Substitutions in a nanobody against an S16 family serine protease

The nanobody covers a surface built from helices, strand residues and adjoining loops, where aromatic and aliphatic side chains lie among several glutamates. The target is an S16 family serine protease from the Terrabacteria group, possibly a single domain of it. Nothing here is measured: the structures are predicted, and every outcome comes from comparing modelled interfaces.

Target sequence: LFYENSHTKPKNNIKISGTGGIEEDGTVTPIGGIYHKVLASKNNGAQIMFVPWGNYPGALGAKEDLGAKELEIIPVQNLSEAITYINEM

Starting nanobody: QVQLQESGGGLVQAGGSLRLSCAASGRTSSIRRIGWFRQAPGKEREFVATVNWSTGDTVYADFVKGRFTLSRDNAKNMVYLQMNSLKPEDTAVYYCGALVRDSSSSLLRFRMYWGQGTQVTVSS

Modelled complex:
Amino acid sequence: LFYENSHTKPKNNIKISGTGGIEEDGTVTPIGGIYHKVLASKNNGAQIMFVPWGNYPGALGAKEDLGAKELEIIPVQNLSEAITYINEM
Amino acid sequence: QVQLQESGGGLVQAGGSLRLSCAASGRTSSIRRIGWFRQAPGKEREFVATVNWSTGDTVYADFVKGRFTLSRDNAKNMVYLQMNSLKPEDTAVYYCGALVRDSSSSLLRFRMYWGQGTQVTVSS
């Protein structure tokens, strides 16, 4: 949701997606329908998908079920963490 | 590489308490978040709680409802889960999991490491 494919950084040529509700302070909160979000990320060719911690087990299960071997699921608590992790890539 | 070892599981009556420990070793400076998951027989692994290794910021699953408290001791590379008011529904294998910055893999930039798990059984 908040990480569309347009956020892909040319430096690393890595296509990044993400999902989650966003609170005022940047906190990323769990959402429903994580399976469909993982499917969408896979279909868009994402290599990285950021998810809320509460969605992480479900996202891993969806990745396995869908055979999304190219998609790495990374759990985050907030936008600041996601940005930090992107800069570490 | 990070190794995680859980301890503190056991059998307890409903209403009781347990304190789980997770000892982290190896490249612990690369840990970003660490915490607890659980898996009951026939169910998917379920998020319980995590803490940001550097800031101490904690997150709990909704079902915790204040019954569990996560704490850390960075000097000892330890994370603790204090579990109070235990219910039979809390019966599960509890796993420590750590999100680690993994520079040794060209395919993975961040990786989850898991412990072997510790059994918690809550009898009625």

Numbering runs sequentially along each chain and follows no antibody scheme. At the start, the target's Trp53 is surrounded by the binder's Arg33, Phe37, Phe47, Thr50, Leu99 and Met112. CDR3 also covers the target's Ile74, Pro75, Tyr85 and Met89, while binder arginines pair with Glu81 and Glu88. Each trial modifies the best design so far, called the template, and is compared with it.

Trial 1. The substitutions are R33Y + L107F. In CDR1, Arg33 lies against the target's Trp53 and forms a salt bridge with Glu81, while Leu107 in CDR3 only grazes Glu72. Predicted binding after R33Y + L107F is worse than that of the template. Tyr33 still meets Trp53 and hydrogen bonds to Glu81 and the Gln77 backbone, and Phe107 brushes Tyr85. However, the binder shifts, and its Arg32 and Arg101 both lose their salt bridges to the target's Glu88. The new contacts probably fail to repay the lost charge pairs, though neither substitution is tested alone.

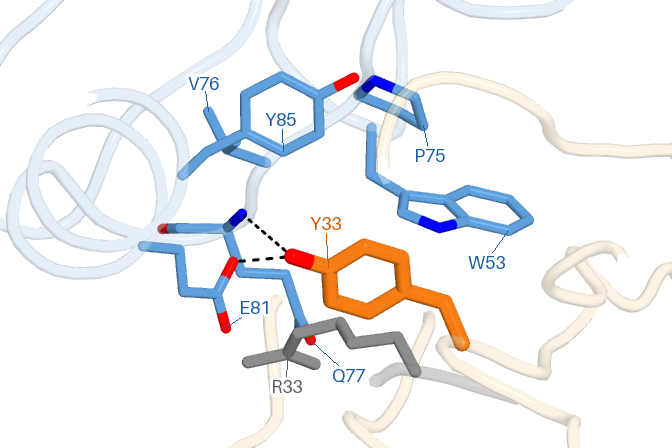
R33Y with the target's Trp53, Gln77 and Glu81, showing the old side chain in gray, the new one in orange and target residues in blue. These views use one predicted model apiece and draw its polar contacts as dashes; the discussion ignores those that don't recur across predictions.

Trial 2. In D57K + F110I, Asp57 of CDR2 has only marginal contact with the target's Gln77, whereas Phe110 of CDR3 rests on Ile74, Tyr85 and Met89. The sequence containing this pair is predicted to bind more loosely. Lys57 finds no lasting partner, and Ile110 retains only Ile74. The binder's Arg109 gains a salt bridge to Glu72, but its Arg101 loses the one to Glu88. Reduced cover of this hydrophobic patch is a plausible cause, although the lysine may contribute.

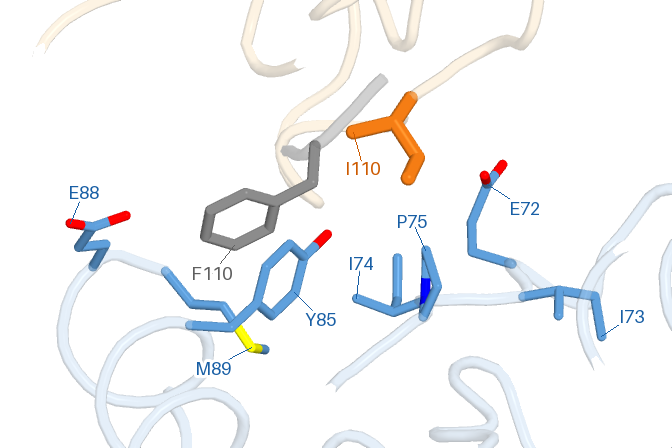
F110I with the target's Ile74, Tyr85 and Met89.

Trial 3. F110L alone replaces the same ring over the target's Ile74, Tyr85 and Met89. It leaves the nanobody an about equally good binder in the model, and the template is retained. Leu110 keeps Ile74 and Tyr85, and its backbone hydrogen bonds to Glu72. Contact with Met89 lapses, as does the bond from the binder's Asn52 to Glu81. An aromatic ring seems unnecessary here if a hydrophobic side chain still spans Ile74 and Tyr85.

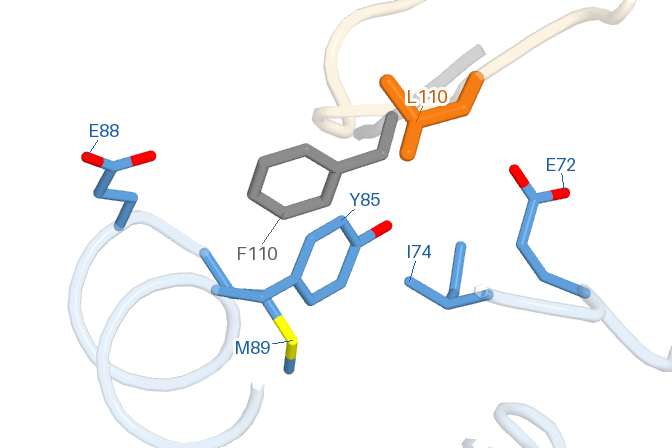
F110L with the target's Glu72, Ile74, Tyr85 and Met89.

Trial 4. R32G removes a CDR1 side chain that leans on the target's Tyr85 and forms a salt bridge with Glu88. By the model's reckoning, the variant is a far weaker binder than the template. It cannot be placed reliably on the target, so its contacts are unknown. Glycine gives up both the charge and the packing, and it may also make the loop more flexible.

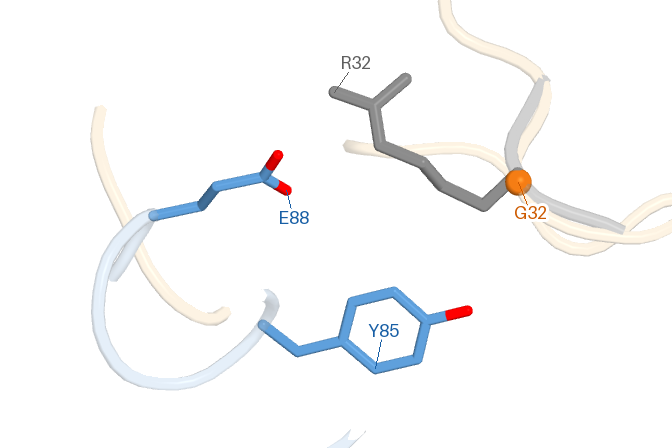
R32G, laid onto the template's pose, with the target's Tyr85 and Glu88.

Trial 5. R33L + R109M exchanges two arginines for hydrophobic residues. Arg33 contacts the target's Trp53 and Glu81, while Arg109 in CDR3 just reaches Met89. Computed binding after these substitutions is far worse than the template's, and no dependable arrangement of the complex emerges. Leucine can offer Glu81 neither a charge nor a hydrogen bond, which makes R33L the likelier cause, but the two effects cannot be separated.

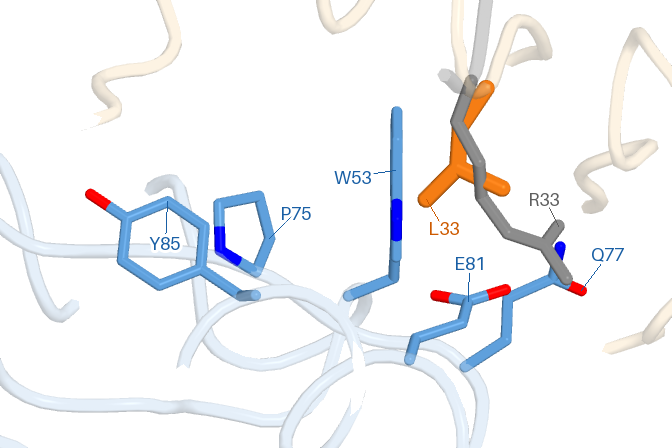
R33L with the target's Trp53, Gln77 and Glu81.

Trial 6. T50W puts the largest aromatic side chain in place of a small CDR2 residue that touches the target's Trp53. The sequence containing it is expected to bind much more loosely, and the model settles on no trustworthy pose. Trp53 is already closely surrounded by binder residues, so there is probably no room for another indole.

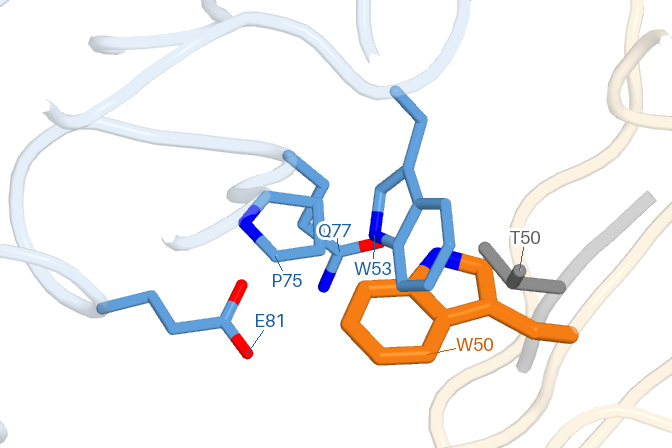
T50W with the target's Trp53, Gln77 and Glu81.

Trial 7. L99H + L108I changes two CDR3 leucines. Leu99 sits against the target's Trp53, Pro75 and Tyr85, and Leu108 against Glu72. The pair leaves the nanobody a weaker predicted binder. His99 contacts Ile74, Pro75 and Tyr85, hydrogen bonding to the last, but loses Trp53. Ile108 lies against Glu88 and Met89 instead of Glu72. A polar ring may suit the largely nonpolar site of residue 99 poorly, though the move at 108 could also matter.

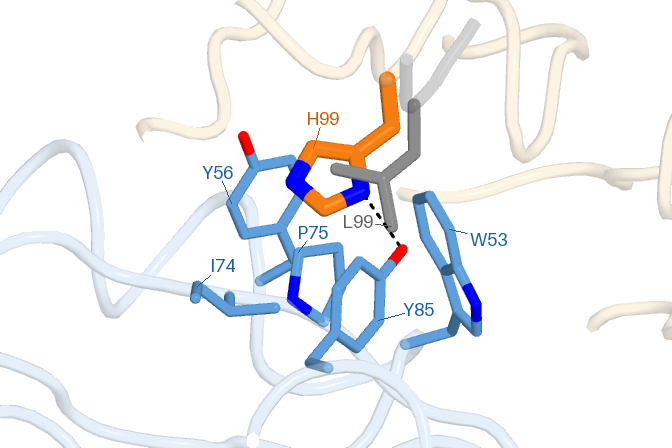
L99H with the target's Trp53, Ile74, Pro75 and Tyr85.

Trial 8. L99I swaps the leucine touching the target's Trp53, Pro75 and Tyr85 for its isomer. By the model's reckoning, this variant is a far weaker binder, with no reliable position on the target. Size and hydrophobicity are essentially unchanged, which suggests that exact shape matters. The template's contacts do not explain why the penalty is so large.

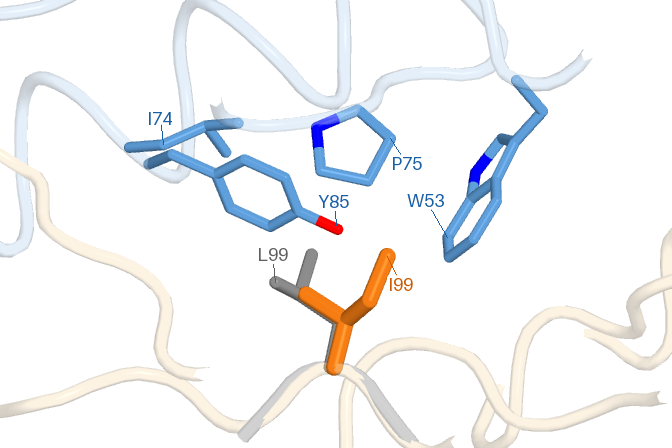
L99I, laid onto the template's pose, with the target's Trp53, Pro75 and Tyr85.

Trial 9. F110A cuts the side chain covering the target's Ile74, Tyr85 and Met89 back to a methyl group. Modelled binding after F110A is worse than that of the template. Ala110 only skims Glu72 and Ile74, and the binder's Asn52 loses its hydrogen bond to Glu81. That bond also disappears with F110L at no evident cost, so lost hydrophobic packing is the better explanation. Both alanine and isoleucine miss Tyr85, which phenylalanine and leucine reach.

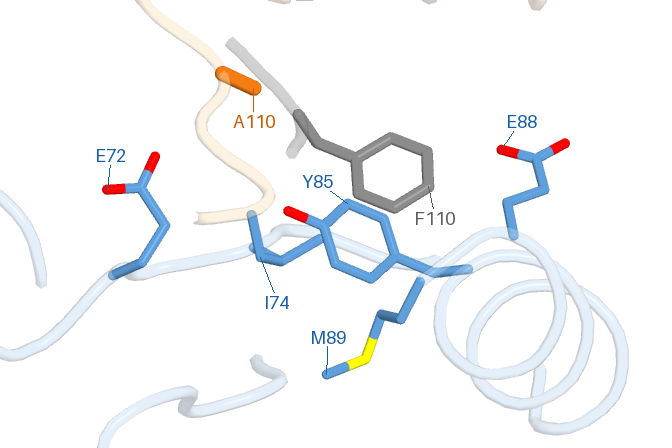
F110A with the target's Glu72, Ile74, Tyr85 and Met89.

Trial 10. T50Y places a phenol ring where Thr50 meets the target's Trp53. The sequence containing T50Y is predicted to bind much more loosely, and its placement is too uncertain to read contacts from. Tyrosine keeps a hydroxyl group yet fares like tryptophan, which points to bulk as the shared problem.

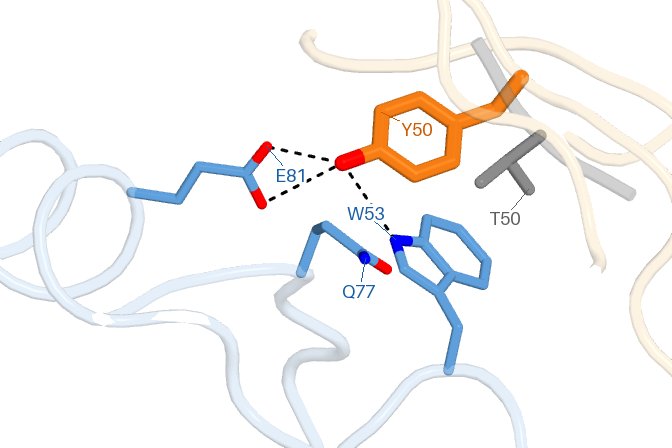
T50Y with the target's Trp53, Gln77 and Glu81.

Trial 11. R109Y replaces the CDR3 arginine whose only contact is a light touch on the target's Met89. It leaves the nanobody a far stronger predicted binder, and the variant becomes the template. Tyr109 lies against Ile14, Ile48, Glu72 and Met89, and its backbone hydrogen bonds to Glu72. The ring appears to fill a mostly hydrophobic site that the arginine left largely unused. The gain comes despite the loss of the salt bridge from the binder's Arg101 to Glu88.

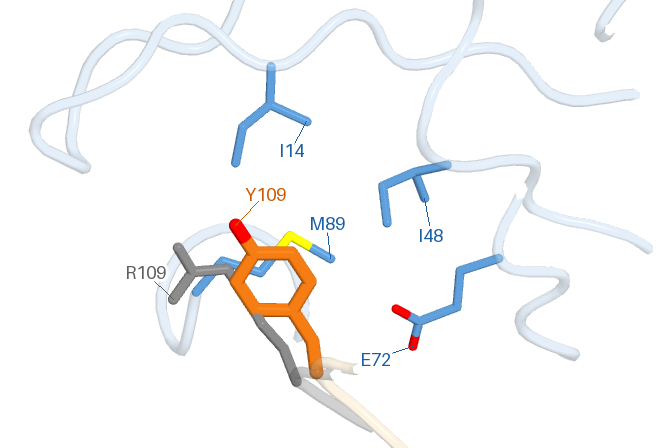
R109Y with the target's Ile14, Ile48, Glu72 and Met89.

Trial 12. L99V + Y109L shrinks both Leu99, which touches the target's Trp53, Pro75 and Tyr85, and Tyr109, which touches Ile14, Ile48, Glu72 and Met89. By the model's reckoning, the variant is a weaker binder than the template. Val99 keeps the leucine's partners and adds Ile74, so branching near the backbone cannot by itself explain the L99I result. Leu109 retains only Met89, and the backbone bonds from residues 109 and 110 to Glu72 are lost. This suggests that position 109 needs the ring's reach as well as hydrophobicity, though valine may share the cost.

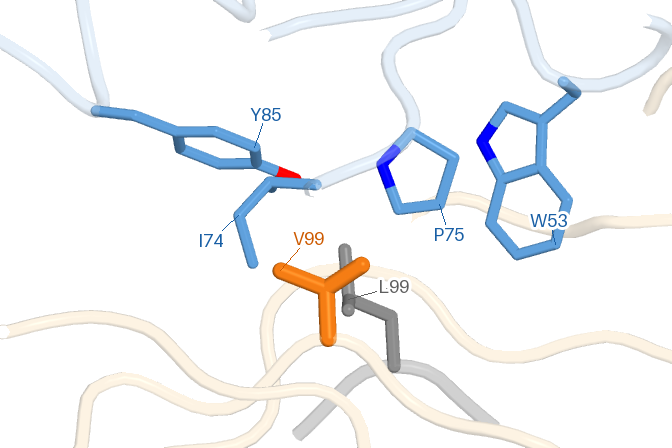
L99V with the target's Trp53, Ile74, Pro75 and Tyr85.

Trial 13. S106E + M112F alters CDR3 at Ser106, which has no consistent partner on the target, and at Met112, which rests on Trp53 and Tyr56. Predicted binding after these substitutions is better than that of the template, and both are carried forward. Glu106 likewise stays clear of the target, Phe112 keeps the methionine's partners, and the binder's Arg101 regains its salt bridge to Glu88. A rigid ring may fit the two target aromatics better than a flexible chain does, but an indirect effect of Glu106 cannot be excluded.

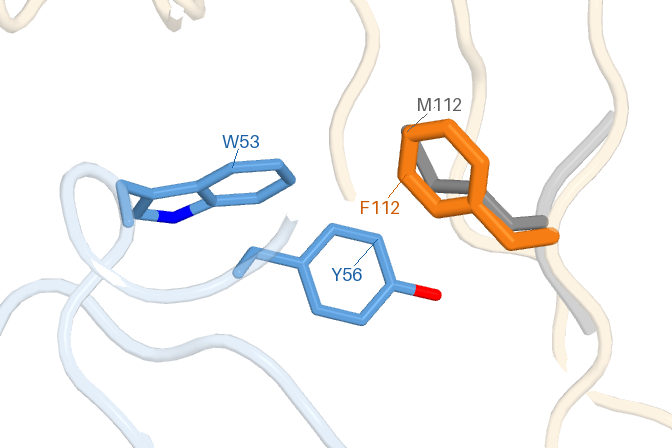
M112F with the target's Trp53 and Tyr56.

Trial 14. V59F enlarges a CDR2 residue that contacts only the target's Gln77. The sequence containing it is predicted to bind more tightly and becomes the template. Phe59 keeps Gln77 and extends to Thr27 and Trp53, while the binder's Arg33 gains a hydrogen bond to Gln77. Unlike position 50, this position seems to have room for a ring, which can then cover more of the surface around Trp53.

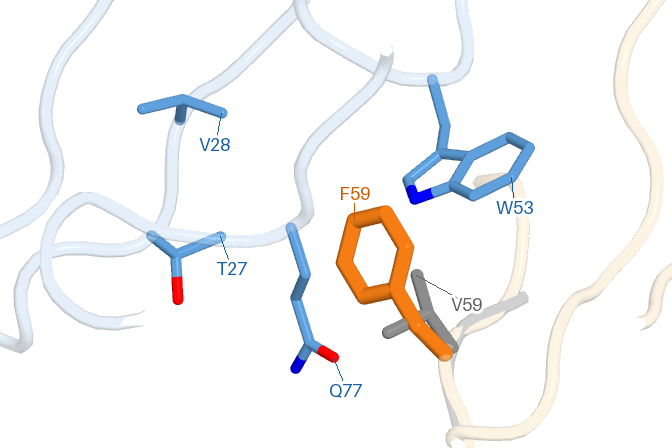
V59F with the target's Thr27, Trp53 and Gln77.

Trial 15. F112I substitutes a branched aliphatic side chain for the ring against the target's Trp53 and Tyr56. It leaves the nanobody a weaker binder in the model. Ile112 keeps Tyr56 but loses Trp53. Elsewhere in CDR3, Leu99 parts from Tyr85 and Arg101 loses its hydrogen bond to the Glu88 backbone, although Leu108 gains a backbone bond to Glu72. Methionine and phenylalanine both reach Trp53, so isoleucine is probably too short.

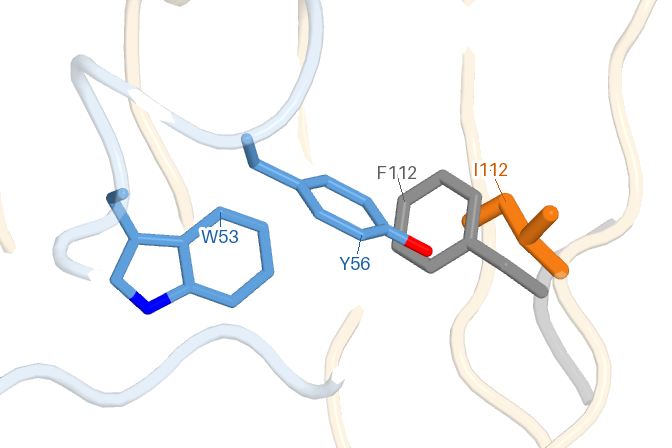
F112I with the target's Trp53 and Tyr56.

Trial 16. R32F + L99W introduces aromatics at Arg32, which forms a salt bridge with the target's Glu88, and at Leu99, which now touches Pro75 and Tyr85. By the model's reckoning, the variant is a far weaker binder than the template, and it yields no credible pose. Phenylalanine removes the charge, as glycine does in trial 4, and tryptophan may overfill the leucine's site. Either could be enough.

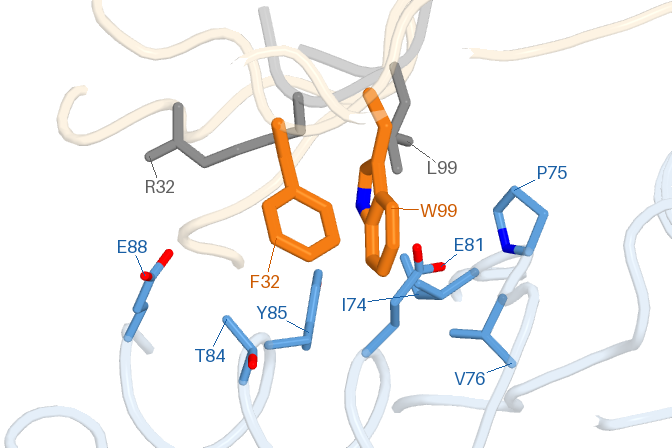
R32F + L99W with the target's Pro75, Tyr85 and Glu88.

The best design comes from trial 14 and carries V59F + S106E + R109Y + M112F. It is predicted to bind far better than the starting nanobody, and its interface is modelled with confidence.

Final nanobody: QVQLQESGGGLVQAGGSLRLSCAASGRTSSIRRIGWFRQAPGKEREFVATVNWSTGDTFYADFVKGRFTLSRDNAKNMVYLQMNSLKPEDTAVYYCGALVRDSSSELLYFRFYWGQGTQVTVSS

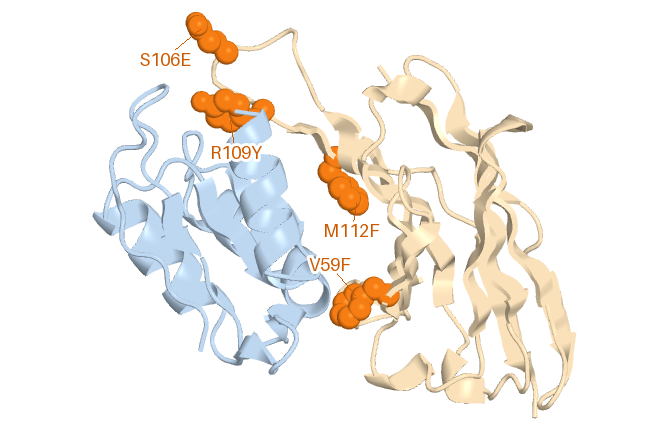
The final complex, with the target in pale blue, the binder in pale orange and side chains that differ from the start as orange spheres.

For this target, the predictions favor close hydrophobic packing around Trp53 and across Ile74, Pro75 and Tyr85, supported by charge pairs. On the binder, they favor tyrosine at 109 to reach the target's Ile14 and Ile48, and phenylalanine at 59 to span Thr27, Trp53 and Gln77. Position 112 suits a side chain long enough to meet both Trp53 and Tyr56, with phenylalanine in the best design, and position 110 accepts phenylalanine or leucine. The binder's Arg32 and Arg33 are best kept opposite Glu88 and Glu81, along with the small Thr50 and with Leu99, for which no tested replacement yields a better design. Framework residues Phe37 and Phe47 also cover Trp53 but are untested. The predictions argue against large rings at 50, uncharged residues at 32 or 33, and side chains that fall short of their hydrophobic partners at 109, 110 or 112.